# Mutations in a minibinder against a DsrE/DsrF family protein

The target was an intracellular sulfur oxidation protein of the DsrE/DsrF family from Clostridium.

Target sequence: MTDNFNYPPGNPNNHPEVIPGIISNGISPVNDKSPEIYTEDTVSEIKPTDVTNNYNVSQKYKALMHVHEASKWDTALESAKSIYDHLGMQNVHLIFVATGDAVKTLIDKEKANTDFMDSIRASLAHSNDENIETILALSVSGADFKACGASMAHYDIDAPKMFNYVKIIPSAPVELLVKQNEGYAYLLF

Starting binder sequence: MTEEDYREIARMVRRLARRLFPDISFAELRRIFAEWLRRNGFTNDEIREALRVFDELFANGDDD

Computed backbone of the complex, before any changes:
């Protein structure tokens, strides 16, 4: 039974989708002088700081960040940064679950040693992709990164080829099922 | 891990955490450093040593 009751008080609805940048509508008015649009709640884009204070921060928010395609890491990582910015790092636990070819991003391509420090150094020195450093920064900040072993087997990726801070799980469907039953929200990218 | 390794990783953790959270406090940095080491299999004794090094480097707000 997943429970998302940390929404604003007075209404136990499902969490409404927070969509930045709703472009609704300069229907009405008419004046060529539009600065007043910013003085009222007519700004269609929600600034990150405006949202942060509306959430209950006495509750831990938990999410599965499912990345199925390597091309979606940019979006998933930016979404995680947004979640941390609006809810606070202390109030959030994110588990990234990589499946499909998204597991390839987590390969330590300069694999010289399985030592923990060398894996960290490789993430910082040999990444051709800014996403690897962002992944490490999110890991440091509390996020977990898990790669589906079945997906790795499909691409002939052995466990020692992965960065040491990445955990390998046997089956993504099982992880996703178990965590959602523990109250994790599911976000697909 | 040597003491110099602990210094290296403490500096790295601080840099990376501040990339996402520029105003993160010393106390919060210390907490996530310890938790991150624990999630990566470090023992309580190793974490205690890492925290000693972390405090030596950053407790007074000093940077490298």
């Amino acid at each position: 039974m997943t429970d998302n009751f940390n929404y604003p008080p007075g209404n136990p609805n499902n969490h409404p989708e927070v969509i930045p940048g709703i472009i609704s509508n300069g229907i009405s008015p008419v004046n060529d002088k539009s600065p007043e649009i910013y003085t009222e709640d007519t700004v269609s884009e929600i600034k990150p700081t405006d949202v942060t204070n509306n959430y209950n921060v006495s509750q831990k928010y938990k999410a599965l960040m499912h990345v199925h395609e390597a091309s979606k890491w940019d979006t998933a990582l930016e979404s995680a940064k947004s979640i941390y910015d609006h809810l606070g790092m202390q109030n959030v636990h994110l588990i990234f679950v990589a499946t499909g070819d998204a597991v390839k991003t987590l390969i330590d391509k300069e694999k010289a040693n399985t030592d923990f420090m060398d894996s960290i150094r490789a993430s910082l020195a040999h990444s051709n992709d800014e996403n690897i450093e962002t992944i490490l920064a999110l890991s440091v900040s509390g996020a977990d990164f898990k790669a589906c072993g079945a997906s790795m087997a499909h691409y002939d990726i052995d466990a020692p080829k992965m960065f040491n801070y990445v955990k390998i799980i046997p089956s993504a469907p099982v992880e996703l099922l178990v965590k959602q039953n523990e109250g994790y929200a599911y976000l697909l990218f | 891990m040597t003491e110099e390794d602990y210094r290296e990783i403490a500096r790295m953790v601080r840099r990376l955490a501040r990339r996402l959270f520029p105003d993160i406090s010393f106390a919060e940095l210390r907490r996530i450093f310890a938790e991150w080491l624990r999630r990566n299999g470090f023992t309580n004794d190793e974490i205690r040593e890492a925290l000693r090094v972390f405090d030596e480097l950053f407790a007074n707000g000093d940077d490298d």

All structures were computed, and every effect on binding was predicted from them rather than measured.

## M12→F and E35→N

The mutant carrying M12→F in helix 1 and E35→N in helix 2 ranked higher than the starting design and became the parent. M12 had touched target I120 and L124; phenylalanine also reached S123, L136 and V140. Position 35 made no lasting contact in either form, so broader coverage of this largely hydrophobic patch was the likelier cause, though neither mutation was tested alone.

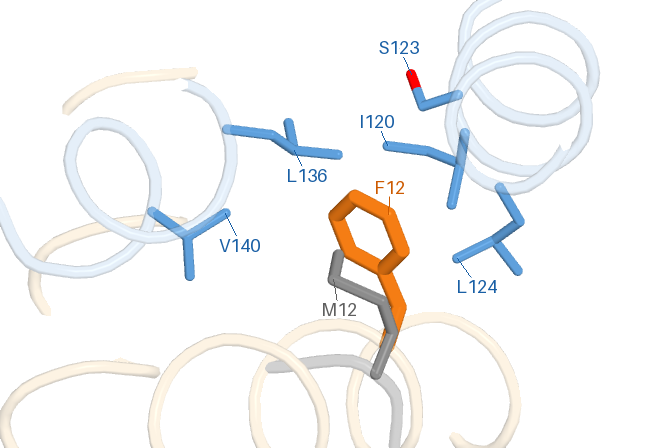
M12→F, with the old side chain gray, the new one orange, and target I120, S123, L124, L136 and V140 blue. Each close-up shows one of several predicted models, with close polar atoms joined by dashes; the discussion ignores those that don't recur across predictions.

## R19→N and L20→I

Together, R19→N and L20→I in helix 1 were predicted to diminish binding and were discarded. The shorter asparagine lost arginine's hydrogen bond to target T134 and only grazed E133 and A137. Isoleucine, which branches closer to the backbone than leucine, still met target A137 and L138 but missed K81.

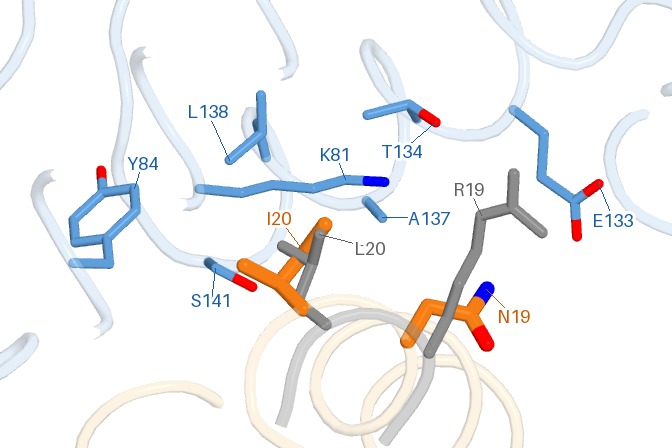
R19→N and L20→I beside target K81, E133, T134, A137 and L138.

## F12→V and F21→L

Combining F12→V with F21→L, in the loop after helix 1, gave a mutant that ranked far lower, so the parent stayed. Of the target residues around F12, valine reached only L124, while L21 kept target M89 but lost Y84. Both replacements were hydrophobic, suggesting that size and shape mattered too.

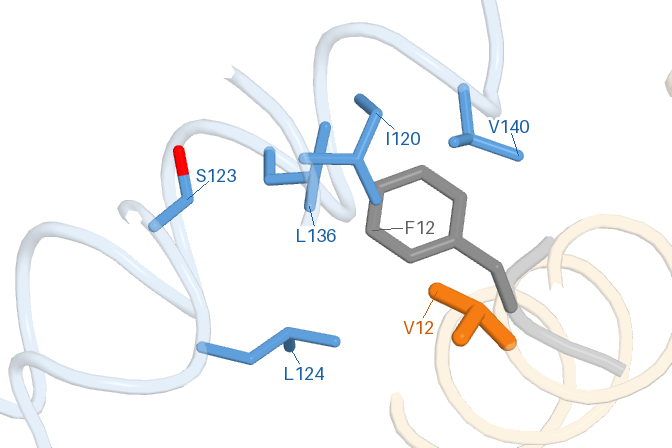
F12→V with target I120, S123, L124, L136 and V140.

## L20→F and I32→K

L20→F with I32→K in helix 2 left the ranking about level and was not adopted. F20 exchanged target K81 and L138 for E133 and T134, retaining A137. K32 still lay against target M89 and added a hydrogen bond to the S141 backbone. Gains and losses may have cancelled.

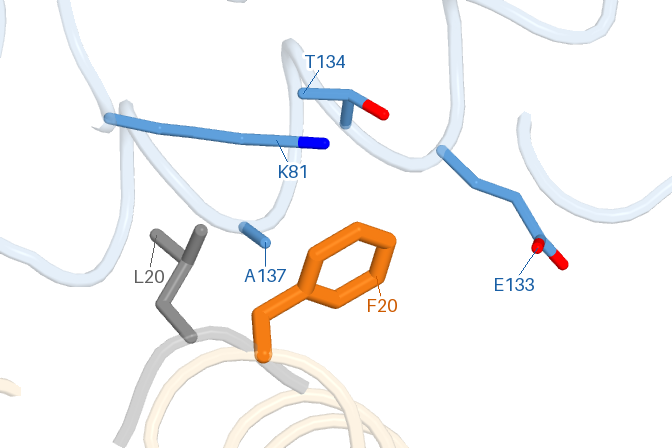
L20→F near target K81, E133, T134 and A137, with the old binder superimposed on the new pose.

## L16→Q and W36→Y

L16→Q in helix 1 and W36→Y in helix 2 were jointly predicted to boost binding, and this mutant became the parent. Glutamine met the same target residues as leucine: L136, A137 and V140. Tyrosine retained target F116 and V140 but gave up I120, while binder I9 regained contact with target F116. These small changes did not clearly explain the improvement.

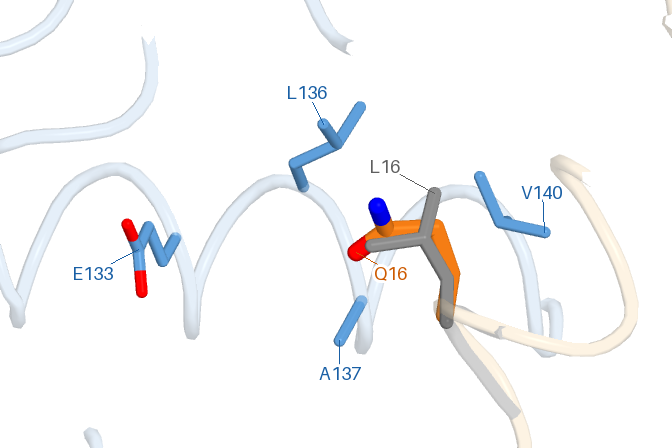
L16→Q among target E133, L136, A137 and V140.

## F21→D and I32→W

The F21→D, I32→W mutant ranked lower than the new parent and was set aside. Aspartate lost the ring's contacts with target Y84 and M89, a surface poorly suited to a short, charged side chain. W32 added target V140 and S141 to M89, apparently without compensating.

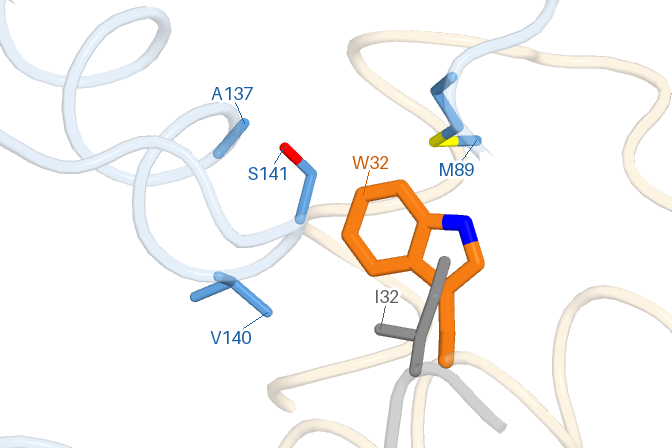
I32→W with target M89, A137, V140 and S141.

## Y36→P and N40→S

Y36→P and N40→S, both in helix 2, were predicted to diminish binding greatly and were dropped. Both positions still touched target F116, but P36 lost V140. Binder R39 also lost its contact with target G142 and its hydrogen bond to the A143 backbone. Proline lacks a backbone amide hydrogen and may have distorted the helix that positioned R39.

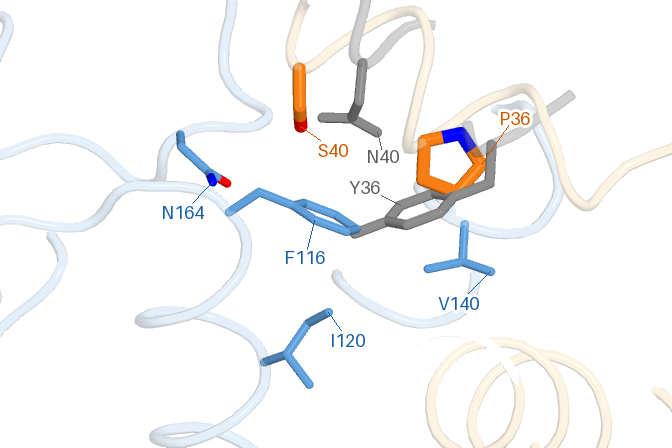
Y36→P and N40→S near target F116, I120, V140 and N164.

## F12→A and F21→Q

With F12→A and F21→Q, the design ranked far lower, leaving the parent in place. Alanine touched only target L124, abandoning I120, L136 and V140, and glutamine retained target M89 without Y84. As with valine and leucine, removing both rings probably left two hydrophobic patches poorly covered.

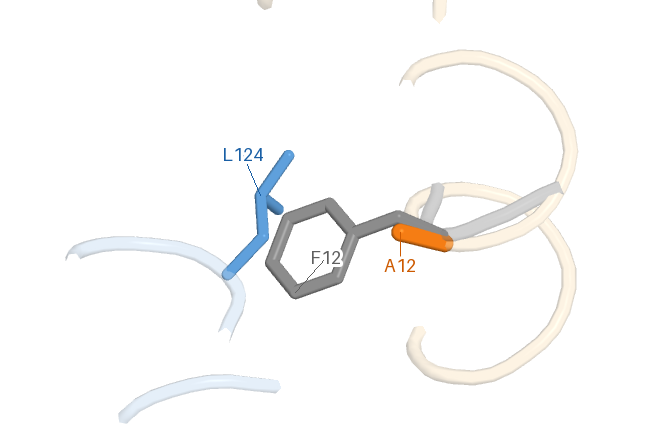
F12→A beside target L124, with the old binder overlaid on the new pose.

## R31→A and F42→W

Predicted binding was essentially unchanged by R31→A in helix 2 and F42→W in the following loop, and neither was kept. R31 had only brushed target Q90, so alanine removed little. Although the binder shifted, W42 rested on target F116 as phenylalanine had, suggesting that either aromatic could serve.

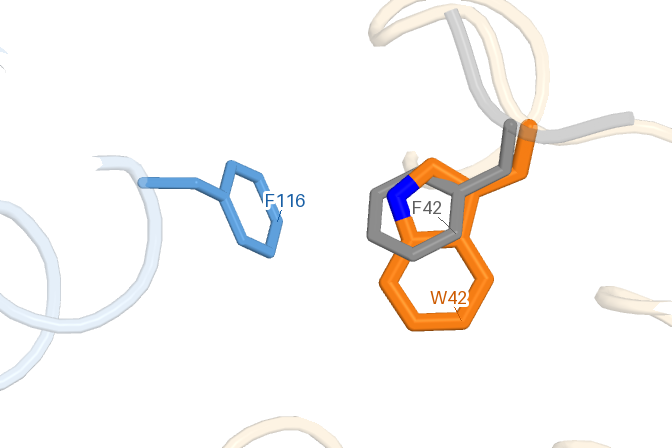
F42→W beside target F116.

## Q16→W and R39→M

Pairing Q16→W with R39→M in helix 2 was predicted to diminish binding sharply, and the parent was retained. W16 preserved glutamine's contacts and added target E133. Methionine, however, could form neither arginine's salt bridge with target D144 nor its hydrogen bonds to the S139 and A143 backbones. Losing this polar network was a plausible cause, although tryptophan's bulk may have contributed.

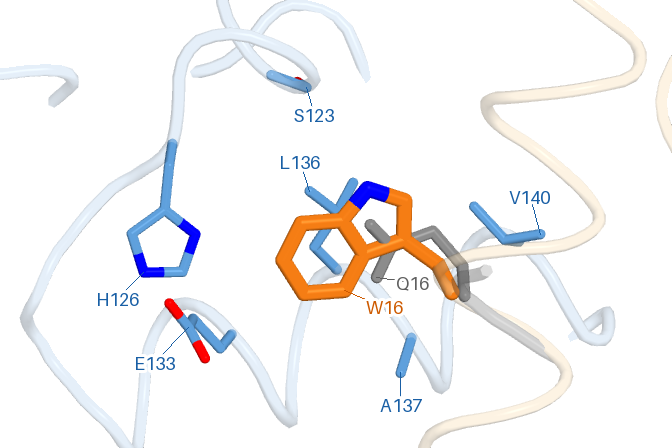
Q16→W among target S123, H126, E133, L136, A137 and V140.

## R19→M and F21→L

The mutant bearing R19→M and F21→L ranked lower and was not carried forward. M19 still lay against target E133 and A137 but had no charge for the salt bridge with E133. L21 again lost target Y84. Either loss could have contributed.

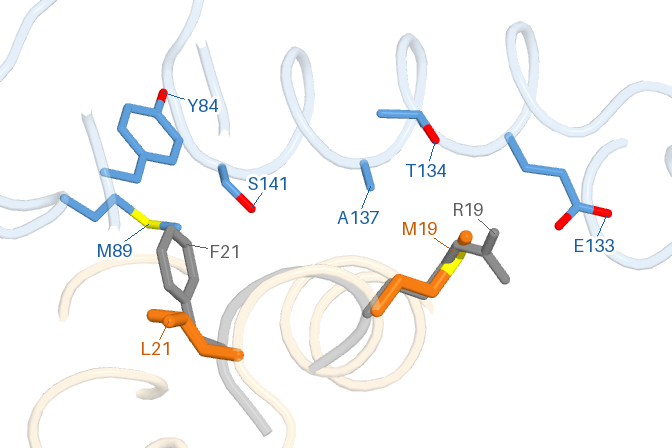
R19→M and F21→L with target Y84, M89, E133 and A137.

## F12→M and I24→K

F12→M and the loop mutation I24→K were predicted to diminish binding, so the parent stood. Methionine lost target L136 and picked up S123, while K24 made fuller contact with target M89. Binder R19 also moved its salt bridge from target E133 to E130. The decline could not be assigned to any one change.

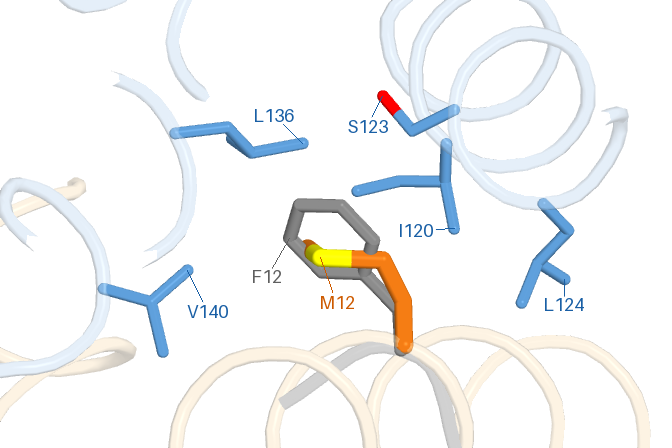
F12→M near target I120, S123, L124, L136 and V140, with the old binder placed on the new pose.

## F12→M and Q16→L

Restoring two starting residues through F12→M and Q16→L gave a mutant that ranked about the same and was not adopted. Both positions lost target V140, M12 also lost L124 and L136, and binder R19 lost its salt bridge with target E133. New hydrogen bonds from binder R15 to the backbones of target L124 and A125 may have compensated. The value of F12 thus appeared to depend on its neighbours.

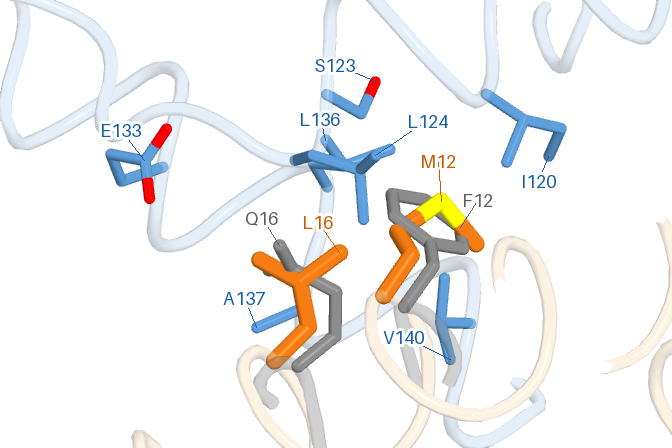
F12→M and Q16→L among target I120, S123, L124, L136, A137 and V140.

## I9→M and F12→M

When I9→M in helix 1 accompanied F12→M, the design ranked lower and was discarded. M9 preserved the contacts with target F116, M117 and I120, whereas M12 lost L136, and binder R19 again switched from target E133 to E130. Both lower-ranked F12→M mutants retained Q16, hinting that methionine was less well tolerated beside glutamine than beside leucine.

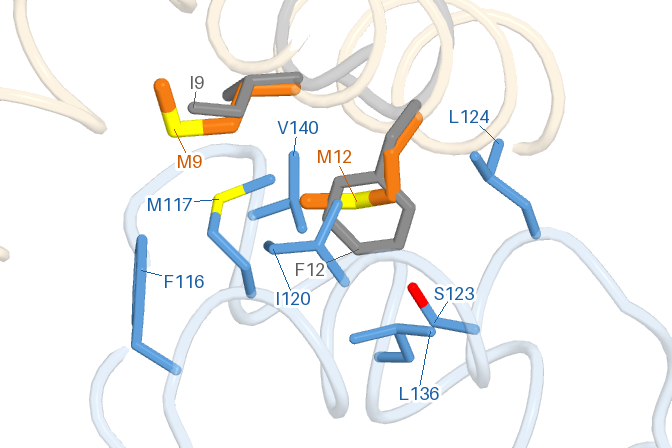
I9→M and F12→M with target F116, M117, I120, L124, L136 and V140.

## R15→K and R19→K

R15→K and R19→K in helix 1 had little effect on predicted binding, and the parent was kept. K15 only skimmed target L124, but K19 maintained both the salt bridge with target E133 and the contact with A137. Either long, positive side chain seemed adequate at position 19.

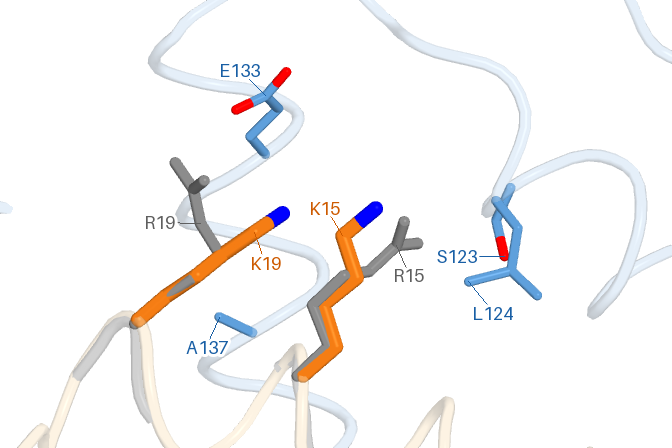
R15→K and R19→K near target S123, L124, E133 and A137.

## L20→N and E28→D

L20→N with E28→D in helix 2 was predicted to diminish binding and was not retained. Asparagine kept target L138 but lost K81 and A137, while either acid at position 28 merely grazed target Q90. Reduced hydrophobic packing at position 20 was the likelier explanation.

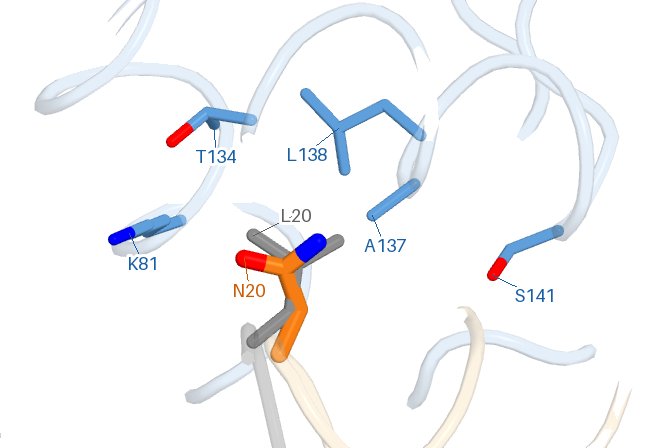
L20→N beside target K81, T134, A137, L138 and S141.

## The best design and what the predictions favored

The best design carried M12→F, L16→Q, E35→N and W36→Y. It ranked higher than the starting binder, and its interface was predicted with confidence.

Final binder sequence: MTEEDYREIARFVRRQARRLFPDISFAELRRIFANYLRRNGFTNDEIREALRVFDELFANGDDD

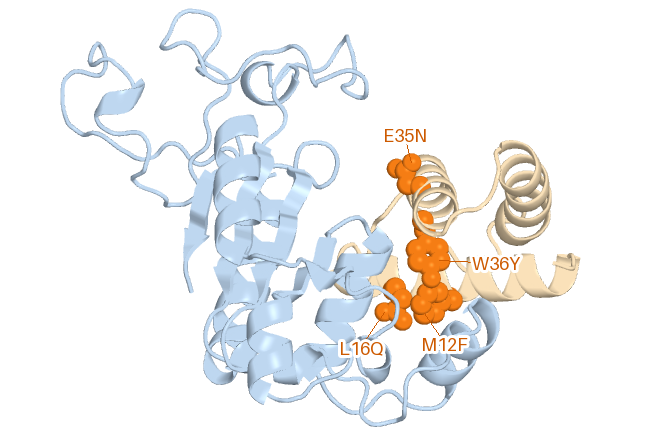
The final complex, with the target pale blue, the binder pale orange, and side chains differing from the start as orange spheres.

The predictions favored broad hydrophobic coverage from helix 1 and the adjoining loop. Binder I9 lay against target F116, M117 and I120, and binder F12 spanned target I120, L124, L136 and V140. A sizeable nonpolar residue suited binder position 20, near target A137, and phenylalanine suited position 21, against target Y84 and M89. Glutamine served at binder position 16, while methionine at 12 matched the best design only alongside leucine at 16.

Elsewhere, the predictions favored aromatics at binder positions 36 and 42 around target F116, with tyrosine at 36 in the best design. They also favored arginine at binder position 39 for target D144 and the nearby backbone, and arginine or lysine at binder position 19 facing target E133.

Because mutations came in pairs, these preferences remained inferences. The changes to avoid were those seen in lower-ranked mutants, above all shrinking binder F12 and F21 together, putting proline at 36 with serine at 40, and replacing R39 while enlarging Q16.